Student: The target is the VapC9 PIN-like domain-containing protein: MTSPTQVALDTSALMMPVELDVRLFDELDRVLDGYELMAPQAVIEELRRLSEKGGCEGTAANVGHDLATERCLVVDTDASYADDALVELAREGVVDYVVTNDRPLGDRVLEARVPVIALRGRNKLAITQP

The starting nanobody, numbered sequentially, is: QVQLQESGGGLVQAGGSLRLSCAASGQTDSISYMGWFRQAPGKEREFVALIKLSSGNTYYADSVQGRFTISRDNAETTVYLQMNSLKPEDTAVYYCAAIPVKPVGGSNDLIYWGQGTQVTVSS

The two are predicted to dock like this:
Amino acid sequence: MTSPTQVALDTSALMMPVELDVRLFDELDRVLDGYELMAPQAVIEELRRLSEKGGCEGTAANVGHDLATERCLVVDTDASYADDALVELAREGVVDYVVTNDRPLGDRVLEARVPVIALRGRNKLAITQP
Amino acid sequence: QVQLQESGGGLVQAGGSLRLSCAASGQTDSISYMGWFRQAPGKEREFVALIKLSSGNTYYADSVQGRFTISRDNAETTVYLQMNSLKPEDTAVYYCAAIPVKPVGGSNDLIYWGQGTQVTVSS
Repeated sequence: MTSPTQVALDTSALMMPVELDVRLFDELDRVLDGYELMAPQAVIEELRRLSEKGGCEGTAANVGHDLATERCLVVDTDASYADDALVELAREGVVDYVVTNDRPLGDRVLEARVPVIALRGRNKLAITQP
Repeated sequence: QVQLQESGGGLVQAGGSLRLSCAASGQTDSISYMGWFRQAPGKEREFVALIKLSSGNTYYADSVQGRFTISRDNAETTVYLQMNSLKPEDTAVYYCAAIPVKPVGGSNDLIYWGQGTQVTVSS
């Protein structure tokens, strides 16, 4: 066991800092020890599309896009939609955790036997085991 | 570490104007966005305005669009919020925010905050 823990971020996770004032990376450091971040290209594209919107959502997507491109290894998947891409990574054993606040996506990831990291309460992250 | 110092808050009558300033110091080269959030008593802190420092692109909450203008001083890491046509519902503590995309000074904090400046709009 010489490789670091692989953690995939979905669109909602990358938007949390602006939308919800969540200290995403401090919380990841608190609940995990030694990890690398991934984002599927499909998540990058979803953030780009959302960034064209106005208001808080569009702003959060702009910041989230920059976070993903600077902090994550961007990976290709066969799936073209963000949720499907994350489930693909989970099913193939590529990632050890998926960070998402989307309950339906989280359920699909748990079915693939990968734990989910999600917001619990106002500003803390918690791990749900499959 | 990034340090932020706000100024310019105060008491103003509805329809009036205020101009907020925020100067950043420390490891400012890594800051990607600067701007303001605000928090009214008993409410969550909410986004007001951001400027992306590399492009000058500006972003506003719907509630302030057209009334507030964010700008920057190219010579210093200082941003300004011109607040026009102020309404009583704009009353809040306004916090300067700096968003480094990369980690700064051994901290993984995503948003650095100032101490806040009170804006009070009376009817």

Tutor: All structures and outcomes here are a model's predictions, plausible but untested by experiment.

Student: What does Tyr59Thr/Ile99Lys/Pro103Trp/Asp109Tyr do to the nanobody?

Tutor: It brings a large predicted loss, with no reliable placement on the target. The original residues touch the target's Thr59 and Asn62, Val63, Arg71 and Arg23, respectively. With four changed together, none can be singled out.

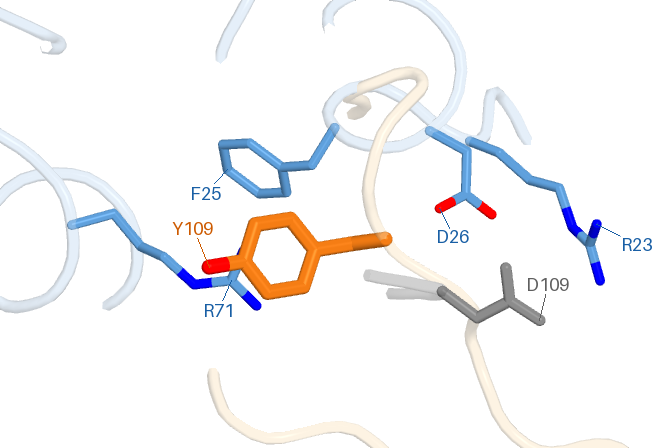
Asp109Tyr is overlaid on the earlier pose near the target's Arg23 and Asp26, with the old side chain gray, the new orange and target residues blue. Throughout, dashed lines are the polar contacts of just the one model drawn; the description keeps to bonds found in a majority of the models.

Student: And Tyr59Leu alone, in CDR2?

Tutor: The predicted effect is negative. Leucine still lies against the target's Thr59 and Asn62 but cannot make tyrosine's hydrogen bond to Asn62, which may explain the cost.

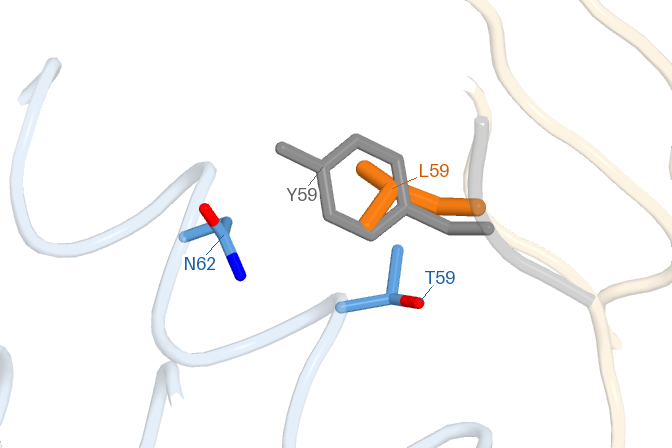
Tyr59Leu is shown with the target's Thr59 and Asn62.

Student: How does Tyr33Leu/Pro100Gln/Asn108Met/Ile111Trp fare?

Tutor: It is computed to be very unfavorable, and the binding position becomes uncertain. It removes the hydrogen bonds from binder Tyr33 to the target's Asn62 backbone and Asp66, and from binder Asn108 to target Asp29. Those seem likelier causes than positions 100 and 111, which only graze the target.

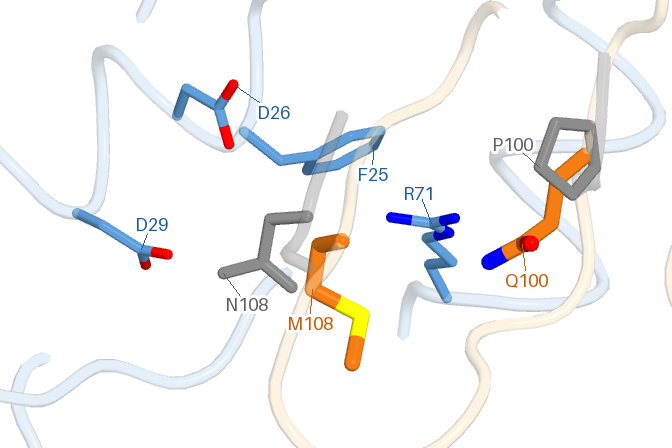
Asn108Met and Pro100Gln appear with the target's Asp29 and Arg71.

Student: What about Ile99Leu/Val101Pro/Asn108Ile, all in CDR3?

Tutor: This candidate is predicted to impair binding severely, leaving no dependable complex. Binder Val101 nestles against the target's Asp66, Leu67 and Glu70, and its backbone bonds to Arg71. Proline could distort that loop, though isoleucine at 108 also gives up the bond to target Asp29.

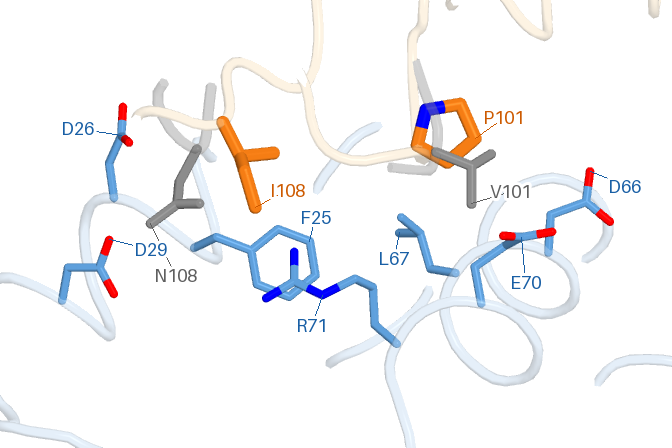
Val101Pro and Asn108Ile are drawn with the target's Asp29, Leu67, Glu70 and Arg71.

Student: What happens with Tyr33Lys in CDR1?

Tutor: The predicted loss is large, and the model cannot settle on an arrangement. Lysine might seem suited to the target's Asp66, but tyrosine both hydrogen-bonds there and covers Val63. A flexible, charged chain probably cannot do both jobs.

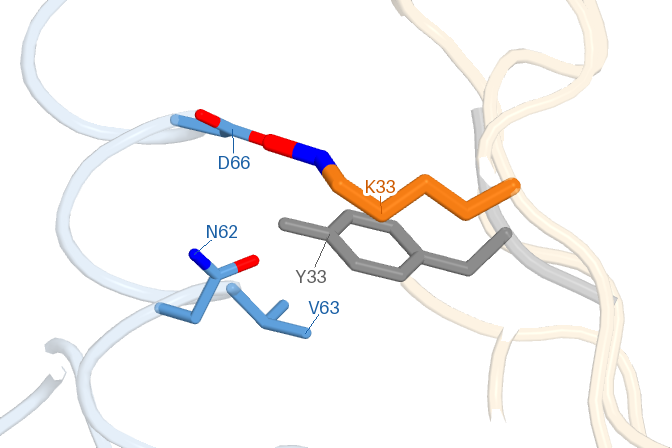
Tyr33Lys is shown beside the target's Asn62, Val63 and Asp66.

Student: And Asp109Glu, in CDR3?

Tutor: A predicted gain makes this the incumbent. Both acids form a salt bridge with the target's Arg23 while sitting near the like-charged Asp26. The extra methylene may allow better geometry, but the contacts themselves show no difference.

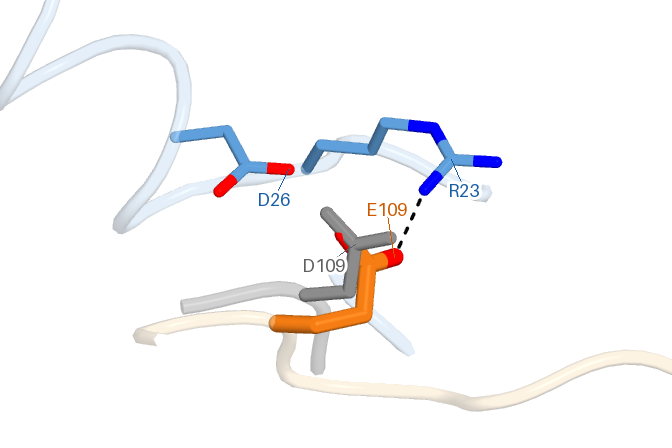
Asp109Glu appears with the target's Arg23 and Asp26.

Student: What does Lys102Arg do to that incumbent?

Tutor: The predicted effect is neutral, so it is not adopted. Arginine still touches the target's Glu70 but loses lysine's salt bridge, while binder Asn108 gains a hydrogen bond to target Arg71. The two may cancel.

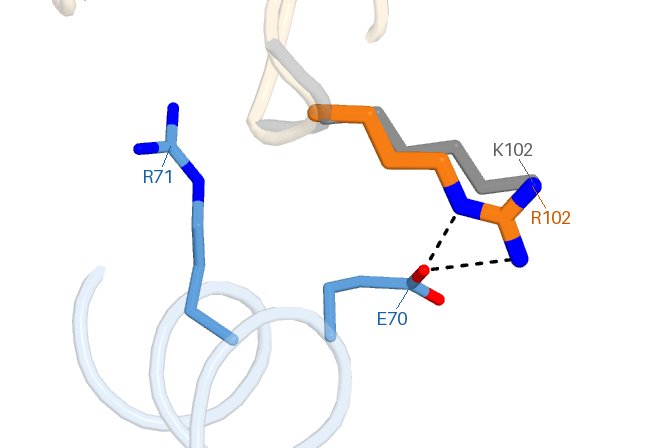
Lys102Arg is drawn with the target's Glu70 and Arg71.

Student: How about Leu50Tyr, in CDR2?

Tutor: It is predicted to be very harmful. Either residue touches the target's Thr59, but the surroundings shift. Despite some new contacts, the binder's framework residues Phe37 and Phe47 leave target Val18, and binder Glu44 stops resting against target Arg122. The bulkier ring may push the framework out of place.

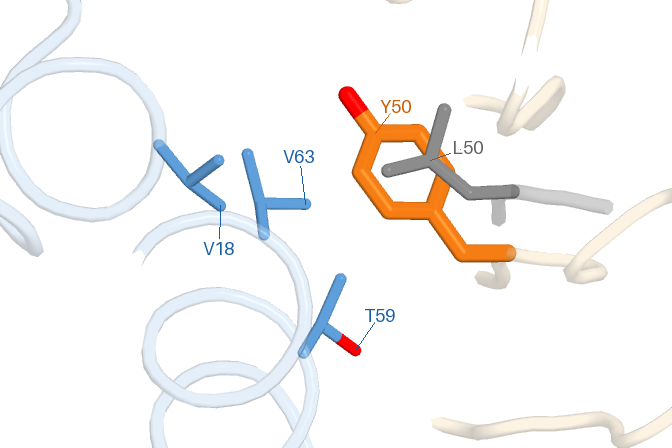
Leu50Tyr is shown among the target's Val18, Thr59 and Val63.

Student: And Leu50Ile/Asn108Leu/Glu109Asp/Ile111Thr?

Tutor: The predicted effect is strongly negative. Binder positions 50 and 111 keep their contacts, but Leu108 trades the hydrogen bond to target Asp29 for contact with Phe25. Binder Asp109 loses the bridge to target Arg23 while staying near Asp26. Losing both polar links plausibly accounts for it.

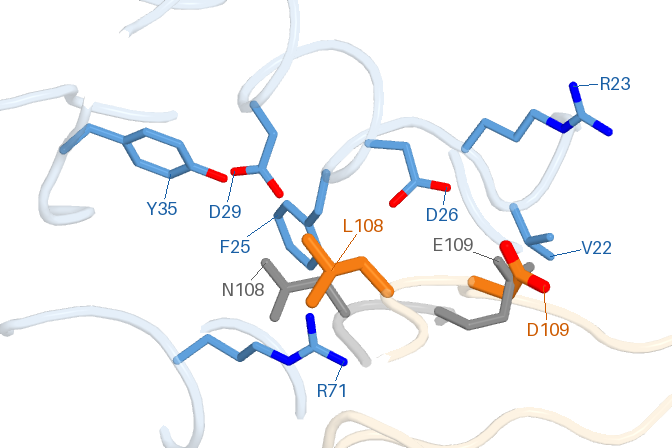
Asn108Leu and Glu109Asp appear with the target's Arg23, Phe25, Asp26 and Asp29.

Student: What comes of Lys52Leu/Ile99Val/Pro103Lys/Leu110Met?

Tutor: A large predicted loss, without a trustworthy complex. Binder Lys52 can no longer pair with target Asp66, and position 103 brings a positive charge toward target Arg71. Binder Leu110, which fits against the target's nonpolar Pro17, Phe25 and Leu67, changes too. Any of these could contribute.

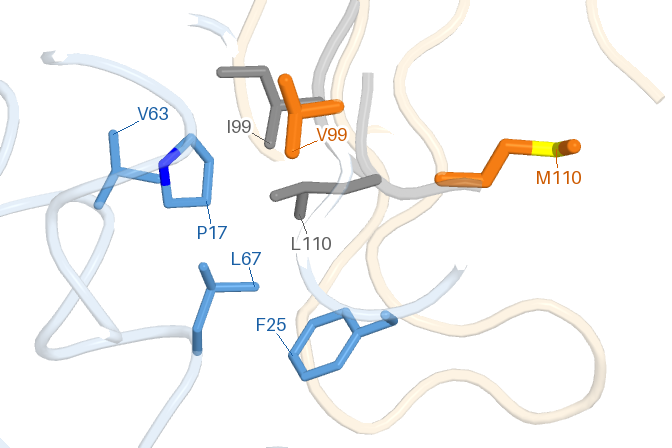
Leu110Met and Ile99Val are overlaid on the earlier pose with the target's Pro17, Phe25, Val63 and Leu67.

Student: And Asn108Tyr by itself?

Tutor: It is computed to be unfavorable. The ring reaches the target's Phe25, but the hydrogen bond to Asp29 disappears. Leucine made the same exchange, suggesting that nonpolar contact here does not repay the lost bond.

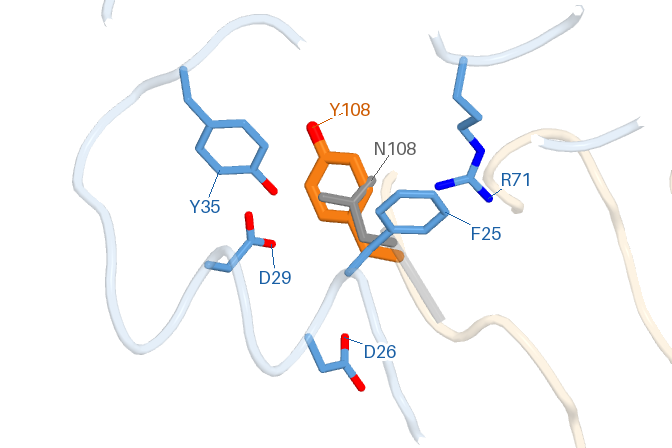
Asn108Tyr is drawn with the target's Phe25 and Asp29.

Student: What about Tyr59Ser/Ile99Phe/Glu109Tyr/Ile111Asn?

Tutor: This is predicted to impair binding greatly, and no clear placement emerges. Serine offers less surface to the target's Thr59 and Asn62, phenylalanine may crowd Val63, and tyrosine lacks the charge to pair with Arg23. Their shares cannot be separated.

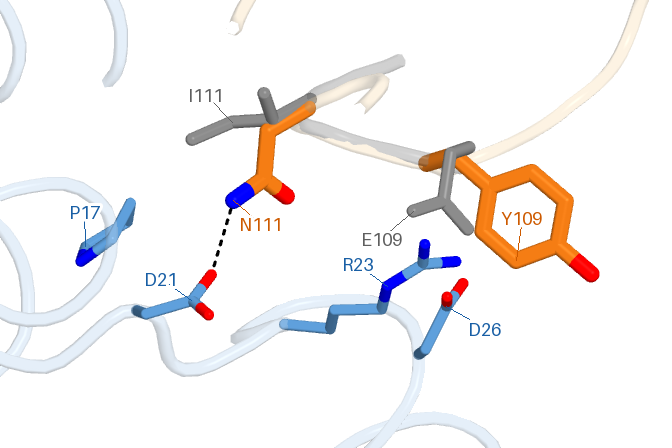
Glu109Tyr and Ile111Asn are shown with the target's Pro17, Arg23 and Asp26.

Student: How does Tyr59Phe/Ile99Thr/Pro103Leu/Asn108Ala do?

Tutor: The predicted effect is again strongly negative, with the binding position unresolved. The candidate removes groups able to hydrogen-bond to the target's Asn62 and Asp29, and alters the residues lying against Val63 and Arg71. The damage may be cumulative.

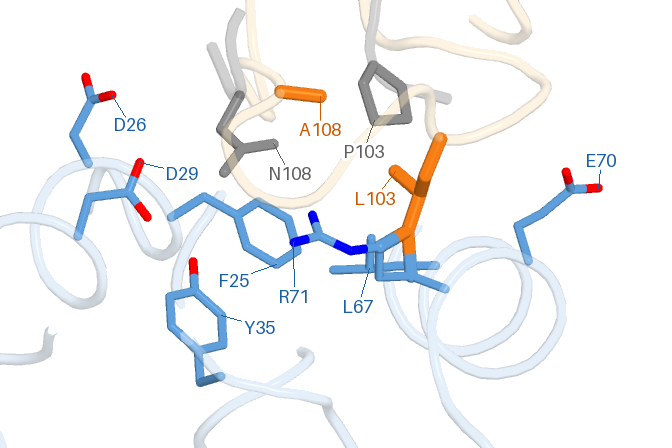
Asn108Ala and Pro103Leu appear with the target's Asp29 and Arg71.

Student: And Lys102Gly/Pro103Glu/Asn108Arg?

Tutor: It is predicted to be harmless but no help, so the incumbent stays. Binder Gly102 gives up the salt bridge to target Glu70 and bonds to Arg71 through its backbone, while Glu103 keeps proline's contact with Arg71. Binder Arg108 forms a salt bridge with target Asp29 and both touches and hydrogen-bonds to Tyr35. Gains and losses may balance.

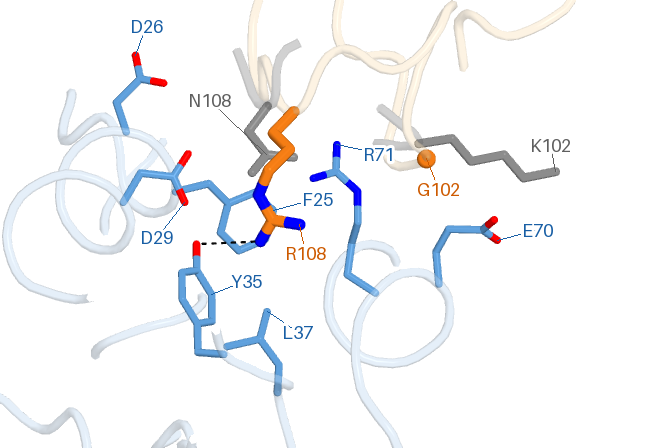
Asn108Arg and Lys102Gly are drawn with the target's Asp29, Tyr35, Glu70 and Arg71.

Student: What does Val101Glu do?

Tutor: It is computed to be highly unfavorable. Valine's contacts with the target's Asp66 and Leu67 vanish, as does its backbone bond to Arg71. Glutamate sits against the target's Glu70, where like charges probably repel.

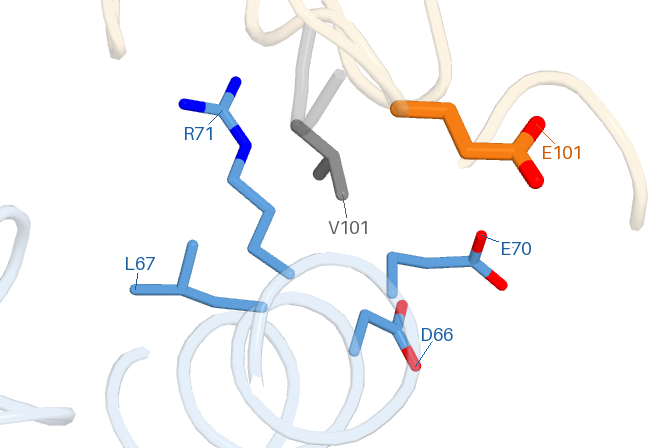
Val101Glu is shown with the target's Asp66, Leu67, Glu70 and Arg71.

Student: And Met34Ser/Leu53Met/Val101Ile/Lys102Arg?

Tutor: This is predicted to improve binding and becomes the incumbent. Binder positions 34 and 53 make no lasting target contact. Ile101 keeps all of valine's contacts, while Arg102 only brushes target Glu70 and Arg71, and binder Asn108 gains a bond to Arg71. Since Lys102Arg alone is neutral, a snugger fit by isoleucine is plausible, though indirect effects from 34 and 53 remain possible.

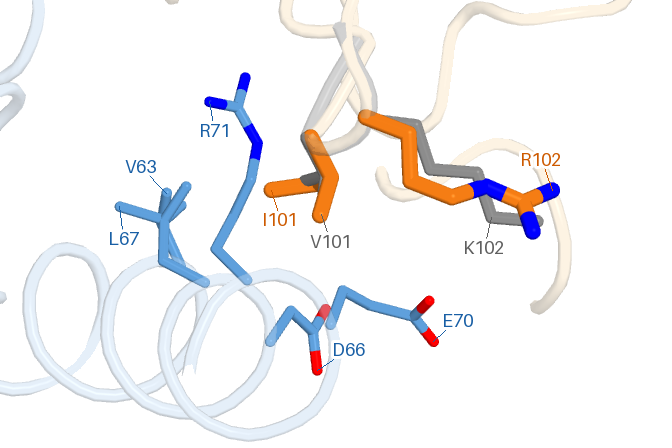
Val101Ile and Lys102Arg appear with the target's Asp66, Leu67, Glu70 and Arg71.

Student: What about Ser55Thr/Ile99Leu/Pro100Phe?

Tutor: The predicted effect is positive, and all three are carried forward. Binder position 55 stays clear of the target. Leu99 rests against target Val63, which isoleucine now only grazes, and Phe100 adds a backbone hydrogen bond to target Arg71. Binder Asn108 now bonds to Arg71 through its backbone, while binder Tyr33 loses its bond to the target's Asn62 backbone and some contact with Asp66. CDR3 may sit better, but no substitution is isolated.

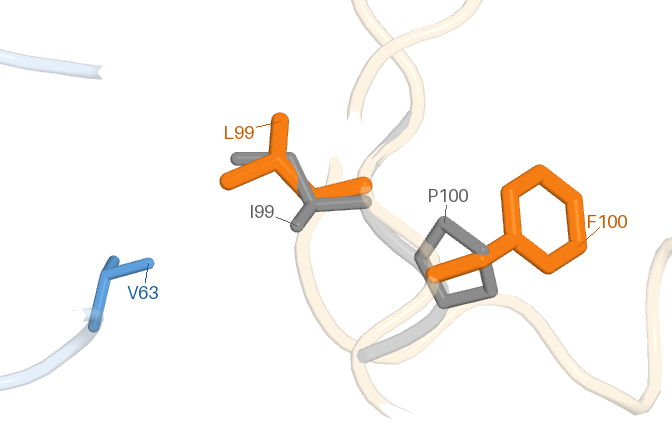
Ile99Leu and Pro100Phe are shown with the target's Val63.

Student: Which design is best overall?

Tutor: This last incumbent, which has a confidently modelled interface and a large predicted gain over the start. It carries Met34Ser/Leu53Met/Ser55Thr/Ile99Leu/Pro100Phe/Val101Ile/Lys102Arg/Asp109Glu: QVQLQESGGGLVQAGGSLRLSCAASGQTDSISYSGWFRQAPGKEREFVALIKMSTGNTYYADSVQGRFTISRDNAETTVYLQMNSLKPEDTAVYYCAALFIRPVGGSNELIYWGQGTQVTVSS

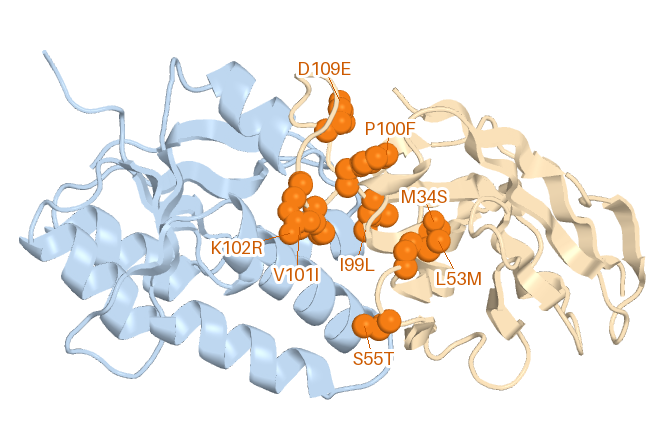
The final complex shows the target in pale blue, the binder in pale orange and the substituted side chains as orange spheres.

Student: So what does this target want from a binder?

Tutor: Along the target helix running from Thr59 to Arg71, the predictions favor tyrosines at binder positions 33 and 59, combining packing with hydrogen bonds, and aliphatic side chains at 99 and 101. The CDR3 backbone bonds to target Arg71, and binder Leu110 covers the target's Pro17, Phe25 and Leu67.

Around these, the favored design matches charges: binder Lys52 with target Asp66, Glu109 with Arg23, and framework Glu44 and Arg45 with Arg122 and Asp21. Binder Arg102 bridges to target Glu70 in the final model, though that link seems dispensable. Position 108 appears to need a hydrogen-bond donor for target Asp29, such as asparagine or arginine.

The predictions argue against an acid at binder position 101, lysine at 33, leucine at 59, a bulky ring at 50, and trading the polar bond at 108 for nonpolar contact.